# Changing a nanobody against the ribonuclease P protein component

The target was the ribonuclease P protein component from Fastidiosipila sanguinis.

Target sequence: MNLEKLKKNYEFSKVFKSGKRQFGRELSIYFVKNKLAYNRLGFTTVKKYGNAVQRNRERRLLREAYRNLEPQLKHGYDIVIMGRNSEKISDYHSVRADMLKLFTRAKLLEETTEICSE

Starting nanobody (numbered sequentially along the chain): QVQLQESGGGLVQAGDSLRLSCAASGRTSDIKAMGWFRQAPGKEREFVAGINLKDGRTHYADFVKGRFTISRDNVKNTVYLQMNSLKPEDTAVYYCAALELRLPLRNEGLYLYWGQGTQVTVSS

Folding the sequences together gives this model.
Amino acid sequence: MNLEKLKKNYEFSKVFKSGKRQFGRELSIYFVKNKLAYNRLGFTTVKKYGNAVQRNRERRLLREAYRNLEPQLKHGYDIVIMGRNSEKISDYHSVRADMLKLFTRAKLLEETTEICSE
Amino acid sequence: QVQLQESGGGLVQAGDSLRLSCAASGRTSDIKAMGWFRQAPGKEREFVAGINLKDGRTHYADFVKGRFTISRDNVKNTVYLQMNSLKPEDTAVYYCAALELRLPLRNEGLYLYWGQGTQVTVSS
Repeated sequence: MNLEKLKKNYEFSKVFKSGKRQFGRELSIYFVKNKLAYNRLGFTTVKKYGNAVQRNRERRLLREAYRNLEPQLKHGYDIVIMGRNSEKISDYHSVRADMLKLFTRAKLLEETTEICSE
Repeated sequence: QVQLQESGGGLVQAGDSLRLSCAASGRTSDIKAMGWFRQAPGKEREFVAGINLKDGRTHYADFVKGRFTISRDNVKNTVYLQMNSLKPEDTAVYYCAALELRLPLRNEGLYLYWGQGTQVTVSS
């Protein structure tokens, strides 16, 4: 699985200014169609909360949930995933459920064929 | 925001029939498909049957082999699983689930809402 990443500040700014958004309990997503055959992913936070260990764990949970759901995503989007502005402890299942809900509501999931998973 | 309630489970003899019902309530306008899953003791949960609520298309697991039929009543926001020719191997907790996508119906990982489950026990 190849995960292409947003790298430059202007790439993030484009998504925030031009993109659509979905807000959830564990995270928010911003997304905009790109001109590529693949998706590009960025992670960010609204403001610092928790200690460094907790922030790193949250980022890992977000990446793991995204990796699990990515095979079901439509291609050709720049996506920014923003960690929630909360001090409550998250677990993988709650993060994944929220991310699935947001992707579904954003109409970012493929609906037409069963996808073989690796 | 969507609540699913199963009913119709119970204890029956091999060869008997049961009809399970799943009533959806709450914000149901976004539900595009519904499905039935089951989990036997010590086993992973598995797909049984699913139905697209708009066009009525159905899909079944191979082990069903024509014994079960999924159907819907869109006025009542209810789906049914008619289970005929029950075998002891069908003993499981049966779960109703709802999908805000039309497809795929077999991928349990895409279902957002789940009922609490109803026990079906098939003896002898």

All structures and binding outcomes here are computational predictions, not assay results.

## 1. N52→Y and P104→R

With N52→Y and P104→R engineered into the binder, the target was predicted to find it a far tighter partner. In CDR2, N52 had made no steady contact, while P104 in CDR3 had rested against target E114. Both new side chains only grazed target T112.

The pose shifted, though. Binder R102 gained a backbone-to-backbone hydrogen bond with target T112, binder L101 reached target K107, and binder L103 met target L109, while binder R106 left target E114. This closer fit of CDR3 along the target's C-terminal tail may explain the gain, but neither change can be credited alone. The variant became the parent sequence.

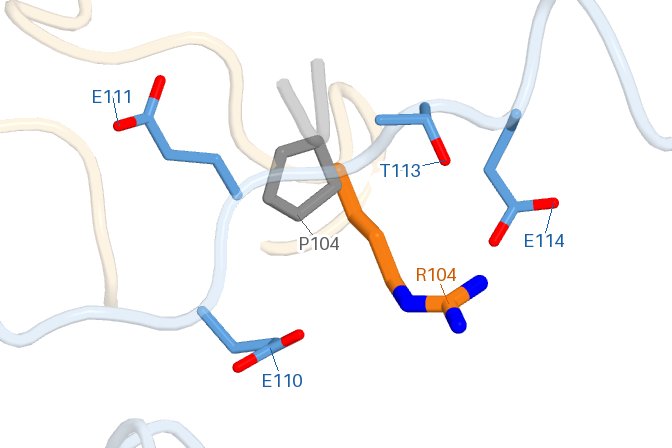
P104→R near target E110, E111, T113 and E114, with the old side chain in gray, the new one in orange and target residues in blue. These views use one predicted model apiece and draw its polar contacts as dashes; the text follows the consensus of the predictions, so the two can differ.

## 2. Y111→Q

Scoring placed Y111→Q far below the parent sequence in predicted binding. The CDR3 tyrosine had only brushed target L100, and with glutamine no reliable pose emerged. So light a contact hardly explains the loss, though the ring may have supported the loop's shape. Y111 stayed.

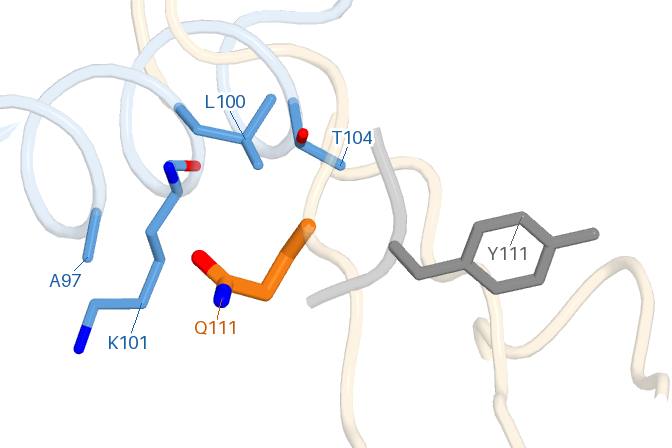
Y111→Q laid onto the parent's pose, near target A97, L100, K101 and T104.

## 3. D55→S

The binder bearing D55→S outperformed the parent sequence in the predictions. The CDR2 aspartate had no steady partner, whereas serine hydrogen-bonded to target E114, and binder Y52 and R102 also settled against that glutamate. Removing a negative charge beside an acidic tail, and supplying a small hydrogen-bond donor instead, probably let this region draw closer. S55 was carried forward in the new parent sequence.

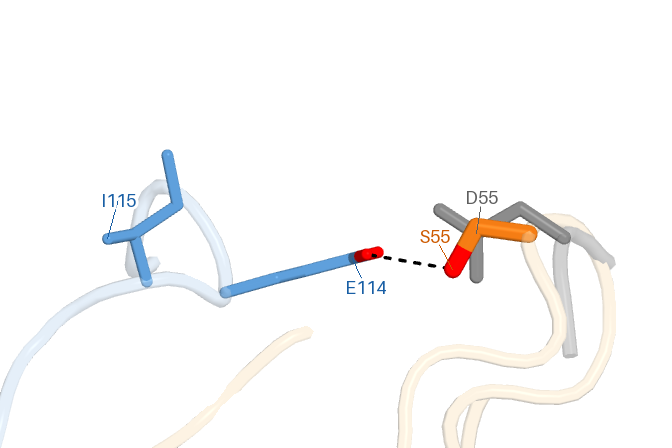
D55→S beside target E114 and I115.

## 4. Y52→W

Introducing Y52→W was expected to give the target a looser partner. Tryptophan lay against target E114 as tyrosine had, and even added a hydrogen bond to its backbone, but binder L101 lost touch with target K107. The larger ring may have nudged the binder out of its fit, although the contacts gave no clear cause. Y52 was retained.

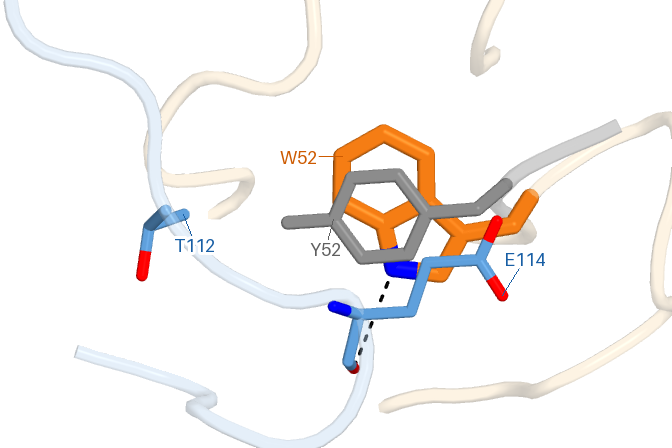
Y52→W beside target T112 and E114.

## 5. L103→Y

L103→Y ranked far below the parent sequence in computed binding. This CDR3 leucine had nestled against target L109 and E111, and the tyrosine variant could not be placed with confidence. A longer, rigid side chain with a polar tip probably fitted poorly where a compact aliphatic one had sat. The change was dropped.

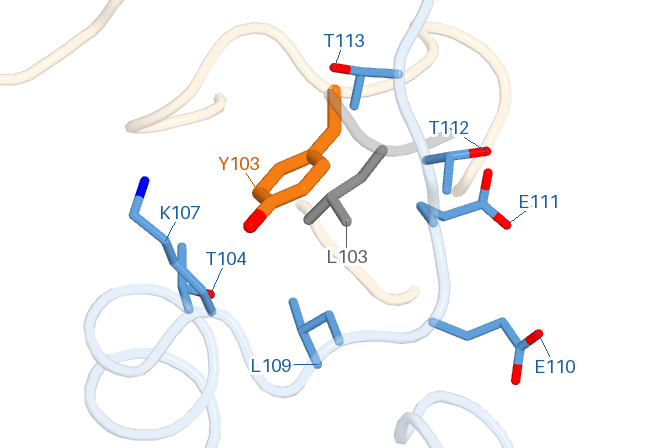
L103→Y with target T104, K107 and the stretch from L109 to T113.

## 6. L101→F and G109→K

The variant carrying L101→F and G109→K was predicted to fall far short of the parent sequence, and it had no dependable pose. Binder L101 had packed among target T104, K107, L109 and E111, where a helix gives way to the tail. The backbone of binder G109 had hydrogen-bonded to target R96.

Phenylalanine could have crowded the first site, while lysine could have restricted the loop or brought like charge near R96. The two CDR3 changes could not be separated, and neither was kept.

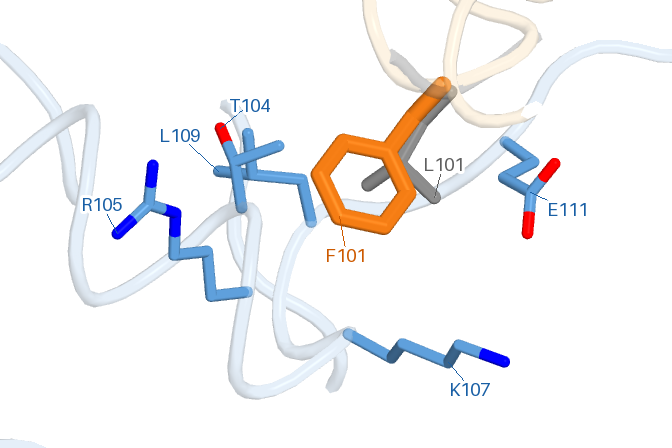
L101→F laid onto the parent's pose, among target T104, R105, K107, L109 and E111.

## 7. R57→P and L110→R

With R57→P and L110→R built in, the modelled binder was a far looser partner and lacked a convincing pose. R57 in CDR2 had lain along target E114 and I115, and L110 in CDR3 against target Q72. Proline would remove a long, positive side chain from the acidic tail and constrain the backbone, while arginine at 110 would add charge near target R96. Either could have been responsible, and both were discarded.

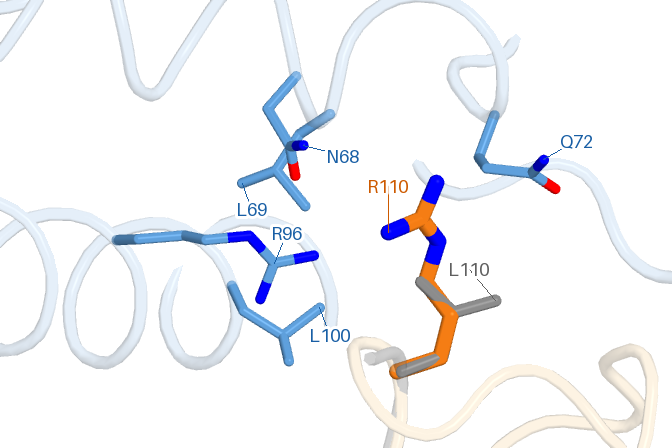
L110→R near target N68, L69, Q72, R96 and L100.

## 8. L103→P

Predicted binding for L103→P came out far below that of the parent sequence. No reliable pose remained to replace the leucine's packing on target L109 and E111. Proline is shorter and restricts the backbone, here right beside the main-chain hydrogen bonds of binder R102. Together with the tyrosine result, this suggested that the site needed leucine's shape as well as its hydrophobicity, and L103 stayed.

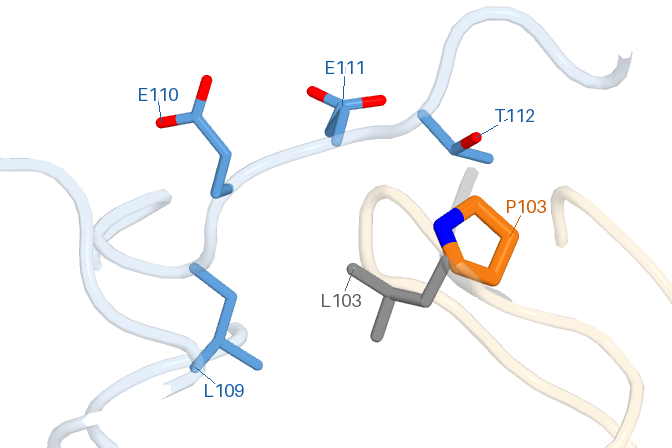
L103→P laid onto the parent's pose, beside target L109, E110, E111 and T112.

## 9. Y52→F and L101→V

The binder bearing Y52→F and L101→V greatly underperformed the parent sequence in the modelling, with no trustworthy pose. The first change removed the hydroxyl from the ring that rested on target E114. The second shortened the side chain that had reached target T104, K107, L109 and E111. Underfilling that site is a plausible cause, but a role for the hydroxyl could not be excluded. Neither change was adopted.

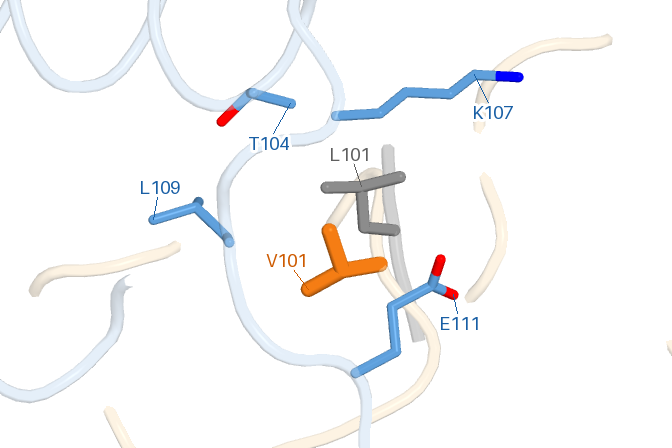
L101→V laid onto the parent's pose, among target T104, K107, L109 and E111.

## 10. R102→I

Engineering R102→I into CDR3 was predicted to leave the target with an essentially unchanged partner. Arginine's packing and salt bridge with target E114 disappeared, but the backbone hydrogen bonds to target E111 and T112 survived. Elsewhere, binder H59 met target E118, and binder L101 lost target K107. The main chain therefore seemed to do the important work at 102. With no clear gain, the parent sequence stood.

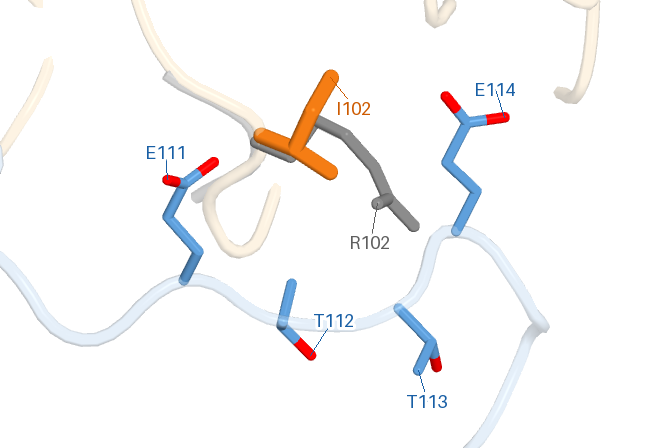
R102→I alongside target E111, T112, T113 and E114.

## 11. R104→K and L110→Y

Scoring put the predicted binding of R104→K with L110→Y far beneath the parent sequence, and the pose became uncertain. Binder R104 had lightly touched target T112, C116 and E118, while binder L110 had packed against target Q72. Lysine kept the charge but lacked arginine's broad guanidinium group, and tyrosine added bulk beside a target helix. The loss could not be assigned to either, and both were left behind.

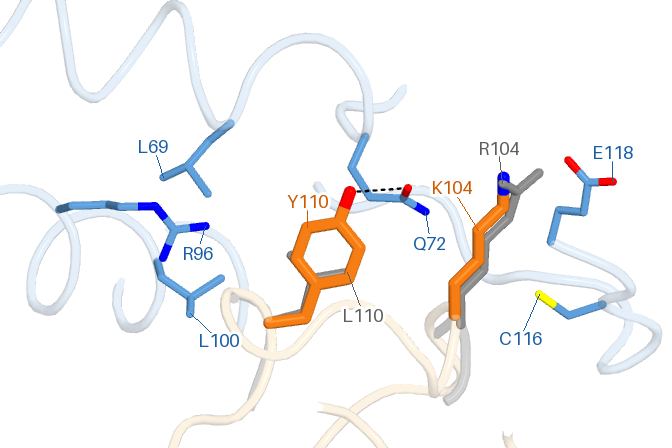
L110→Y and R104→K with target L69, Q72, R96, L100, C116 and E118.

## 12. R104→Y

The R104→Y variant was computed to perform far worse than the parent sequence, and it found no credible pose. Arginine's glancing contacts with target T112, C116 and E118 did not account for so large a drop. Its positive charge may have complemented the glutamate-rich tail from a distance, or the aromatic ring may simply not have fitted. R104 remained.

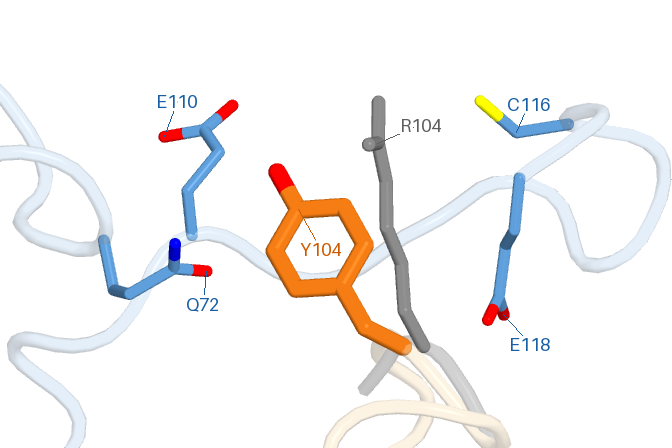
R104→Y laid onto the parent's pose, near target Q72, E110, C116 and E118.

## 13. L101→I

With L101→I, the target was expected to find the binder a much looser partner. Leucine had contacted target T104, K107, L109 and E111, but isoleucine retained only L109. The binder's next two residues suffered too: R102 lost its backbone hydrogen bond to target E111, and L103 lost its packing there.

The two side chains are isomers, so shape was the likely issue, with branching next to the backbone apparently disturbing the whole segment. L101 was kept.

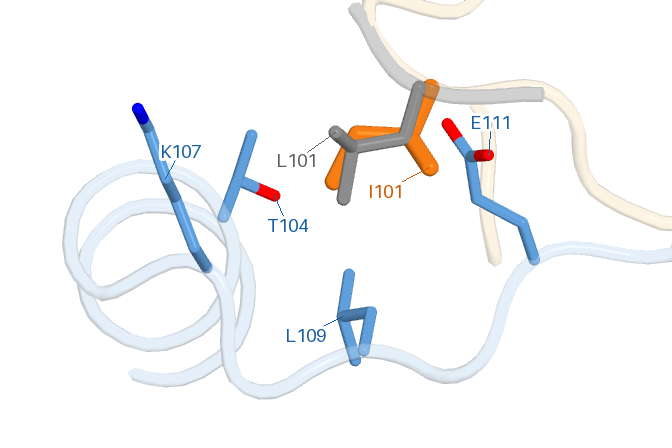
L101→I among target T104, K107, L109 and E111.

## 14. R102→T

R102→T scored about level with the parent sequence in predicted binding. Like isoleucine, threonine gave up the packing and salt bridge with target E114 while preserving the backbone hydrogen bonds to target E111 and T112. Binder N107 also gained a hydrogen bond to target Q72. Tolerance of both a polar and a hydrophobic replacement reinforced the idea that this side chain mattered little. The parent sequence kept R102.

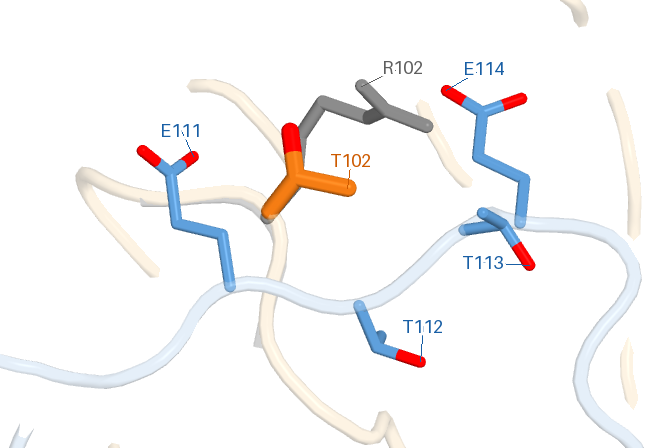
R102→T alongside target E111, T112, T113 and E114.

## 15. Y52→S

The binder bearing Y52→S fell far behind the parent sequence in the predictions. Serine made no steady contact where the ring had lain on target E114, and the pose shifted. Binder S55 and R57 both lost target E114, and binder L101 lost target K107.

New interactions did not compensate, including a salt bridge from binder D30 to target R105 and hydrogen bonds from binder R104 to target Q72 and the E110 backbone. Tyrosine seemed to offer the right bulk to seat CDR2, with serine too small and tryptophan perhaps too large. It stayed.

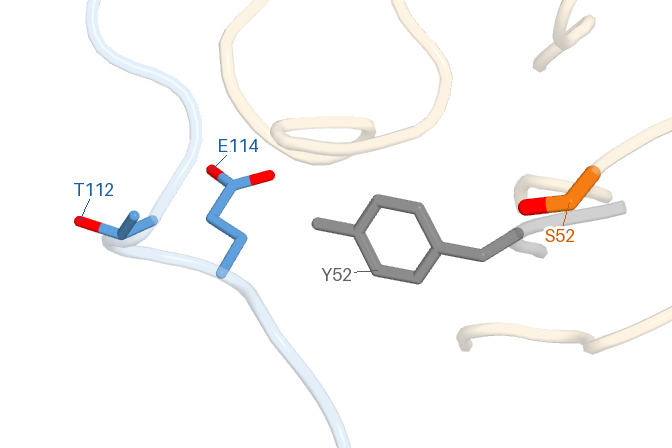
Y52→S near target T112 and E114.

## 16. L112→F

Putting L112→F into CDR3 gave the target a looser partner, according to the model. Leucine had lain across target L100, K101 and T104 on a helix face. Phenylalanine kept K101 and picked up target A97, but lost the other two. The flat ring apparently sat further along the helix and matched its surface less well, so L112 was retained.

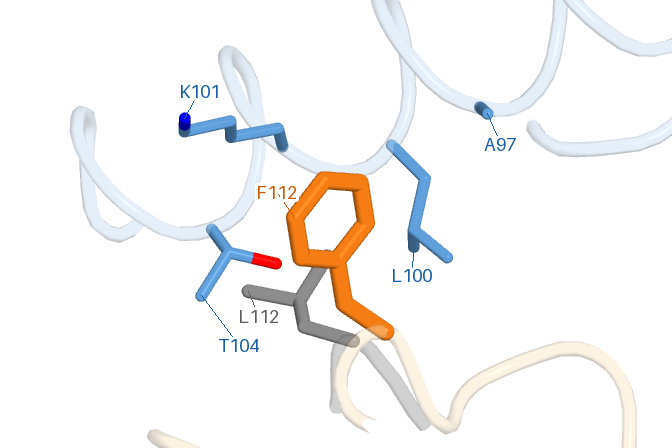
L112→F against target A97, L100, K101 and T104.

## 17. S55→Q and R106→Y

Computed binding placed S55→Q with R106→Y below the parent sequence. Binder S55 had hydrogen-bonded to target E114, and binder R106 had packed against target E118 and formed a salt bridge with it. Neither replacement made a steady contact, and binder Y52, R57 and R102 all lost their packing on E114. The hold on the tail seemed to loosen at two points, though each change's share was unknown. Neither was carried forward.

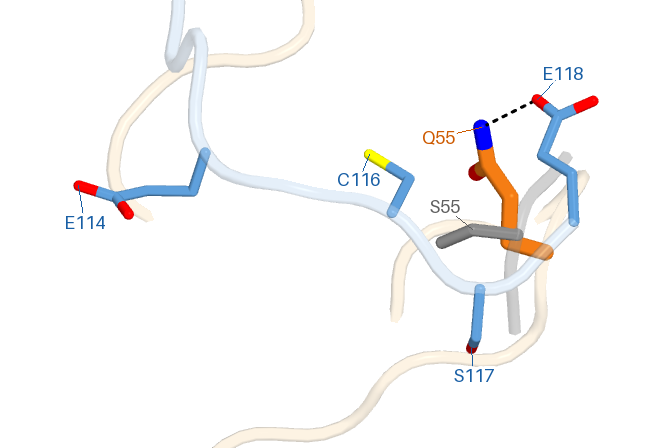
S55→Q with target E114, C116, S117 and E118.

## 18. E108→Q

The E108→Q variant was predicted to perform much like the parent sequence. Neither side chain at this CDR3 position had a steady contact with the target, which probably explains why removing the charge mattered so little. Binder R104 gained packing on target C116, and binder R106 a hydrogen bond to the backbone of target S117, without a clear benefit. The change was not adopted.

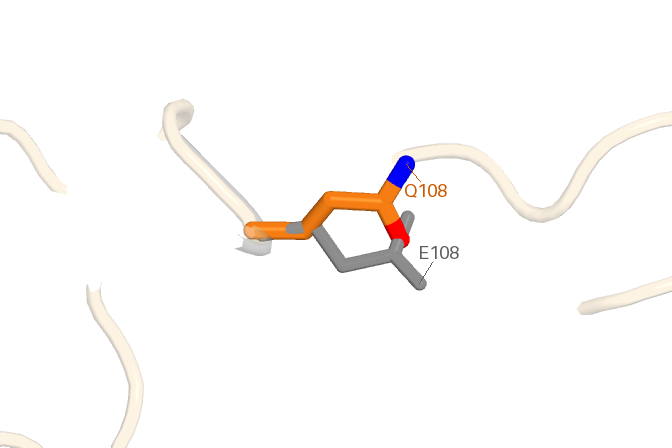
E108→Q, with no target residue close enough to be drawn.

## What this target wants from a binder

The best design overall was variant 3, carrying N52→Y, D55→S and P104→R. Its predicted binding was far better than the starting nanobody's, and its interface was modelled with moderate confidence.

Final sequence: QVQLQESGGGLVQAGDSLRLSCAASGRTSDIKAMGWFRQAPGKEREFVAGIYLKSGRTHYADFVKGRFTISRDNVKNTVYLQMNSLKPEDTAVYYCAALELRLRLRNEGLYLYWGQGTQVTVSS

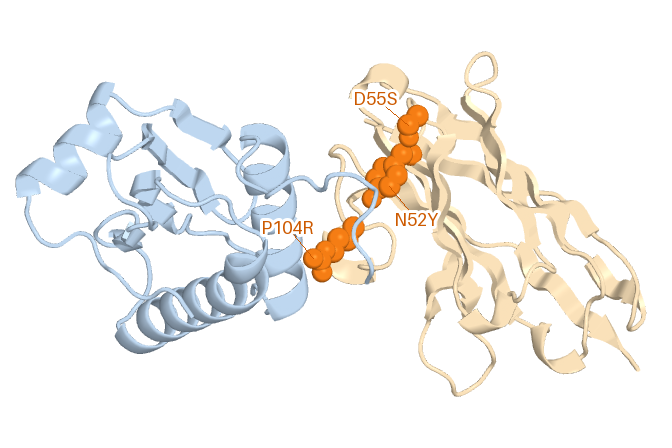
The whole final complex, with the target in pale blue, the binder in pale orange and the side chains that differ from the start as orange spheres.

The predictions favored a CDR3 that spanned the target's helical surface and the start of its tail with well-fitted leucines. Binder L101 sat among target T104, K107, L109 and E111, binder L103 against target L109 and E111, and binder L112 across target L100, K101 and T104. Binder position 102 contributed backbone hydrogen bonds to target E111 and T112 and tolerated different side chains. Binder G109 and L110 contacted target R96 and Q72, but were only changed in pairs with other residues, so their individual needs remained uncertain.

Along the acidic tail, the models favored a CDR2 gathered around target E114, with tyrosine at 52 and a small, neutral hydrogen-bond donor at 55, joined by R57 and a hydrogen bond from H59 to the E114 backbone. In CDR3, R106 paired with target E118, and R104 and Y111 appeared worth keeping despite their light contacts.

The predictions argued against negative charge at binder position 55, a much smaller or larger side chain at 52, isoleucine at 101, proline at 103, and aromatic replacements at 103, 104 or 112. Extra hydrogen bonds and salt bridges brought no predicted advantage when the existing fit was disturbed.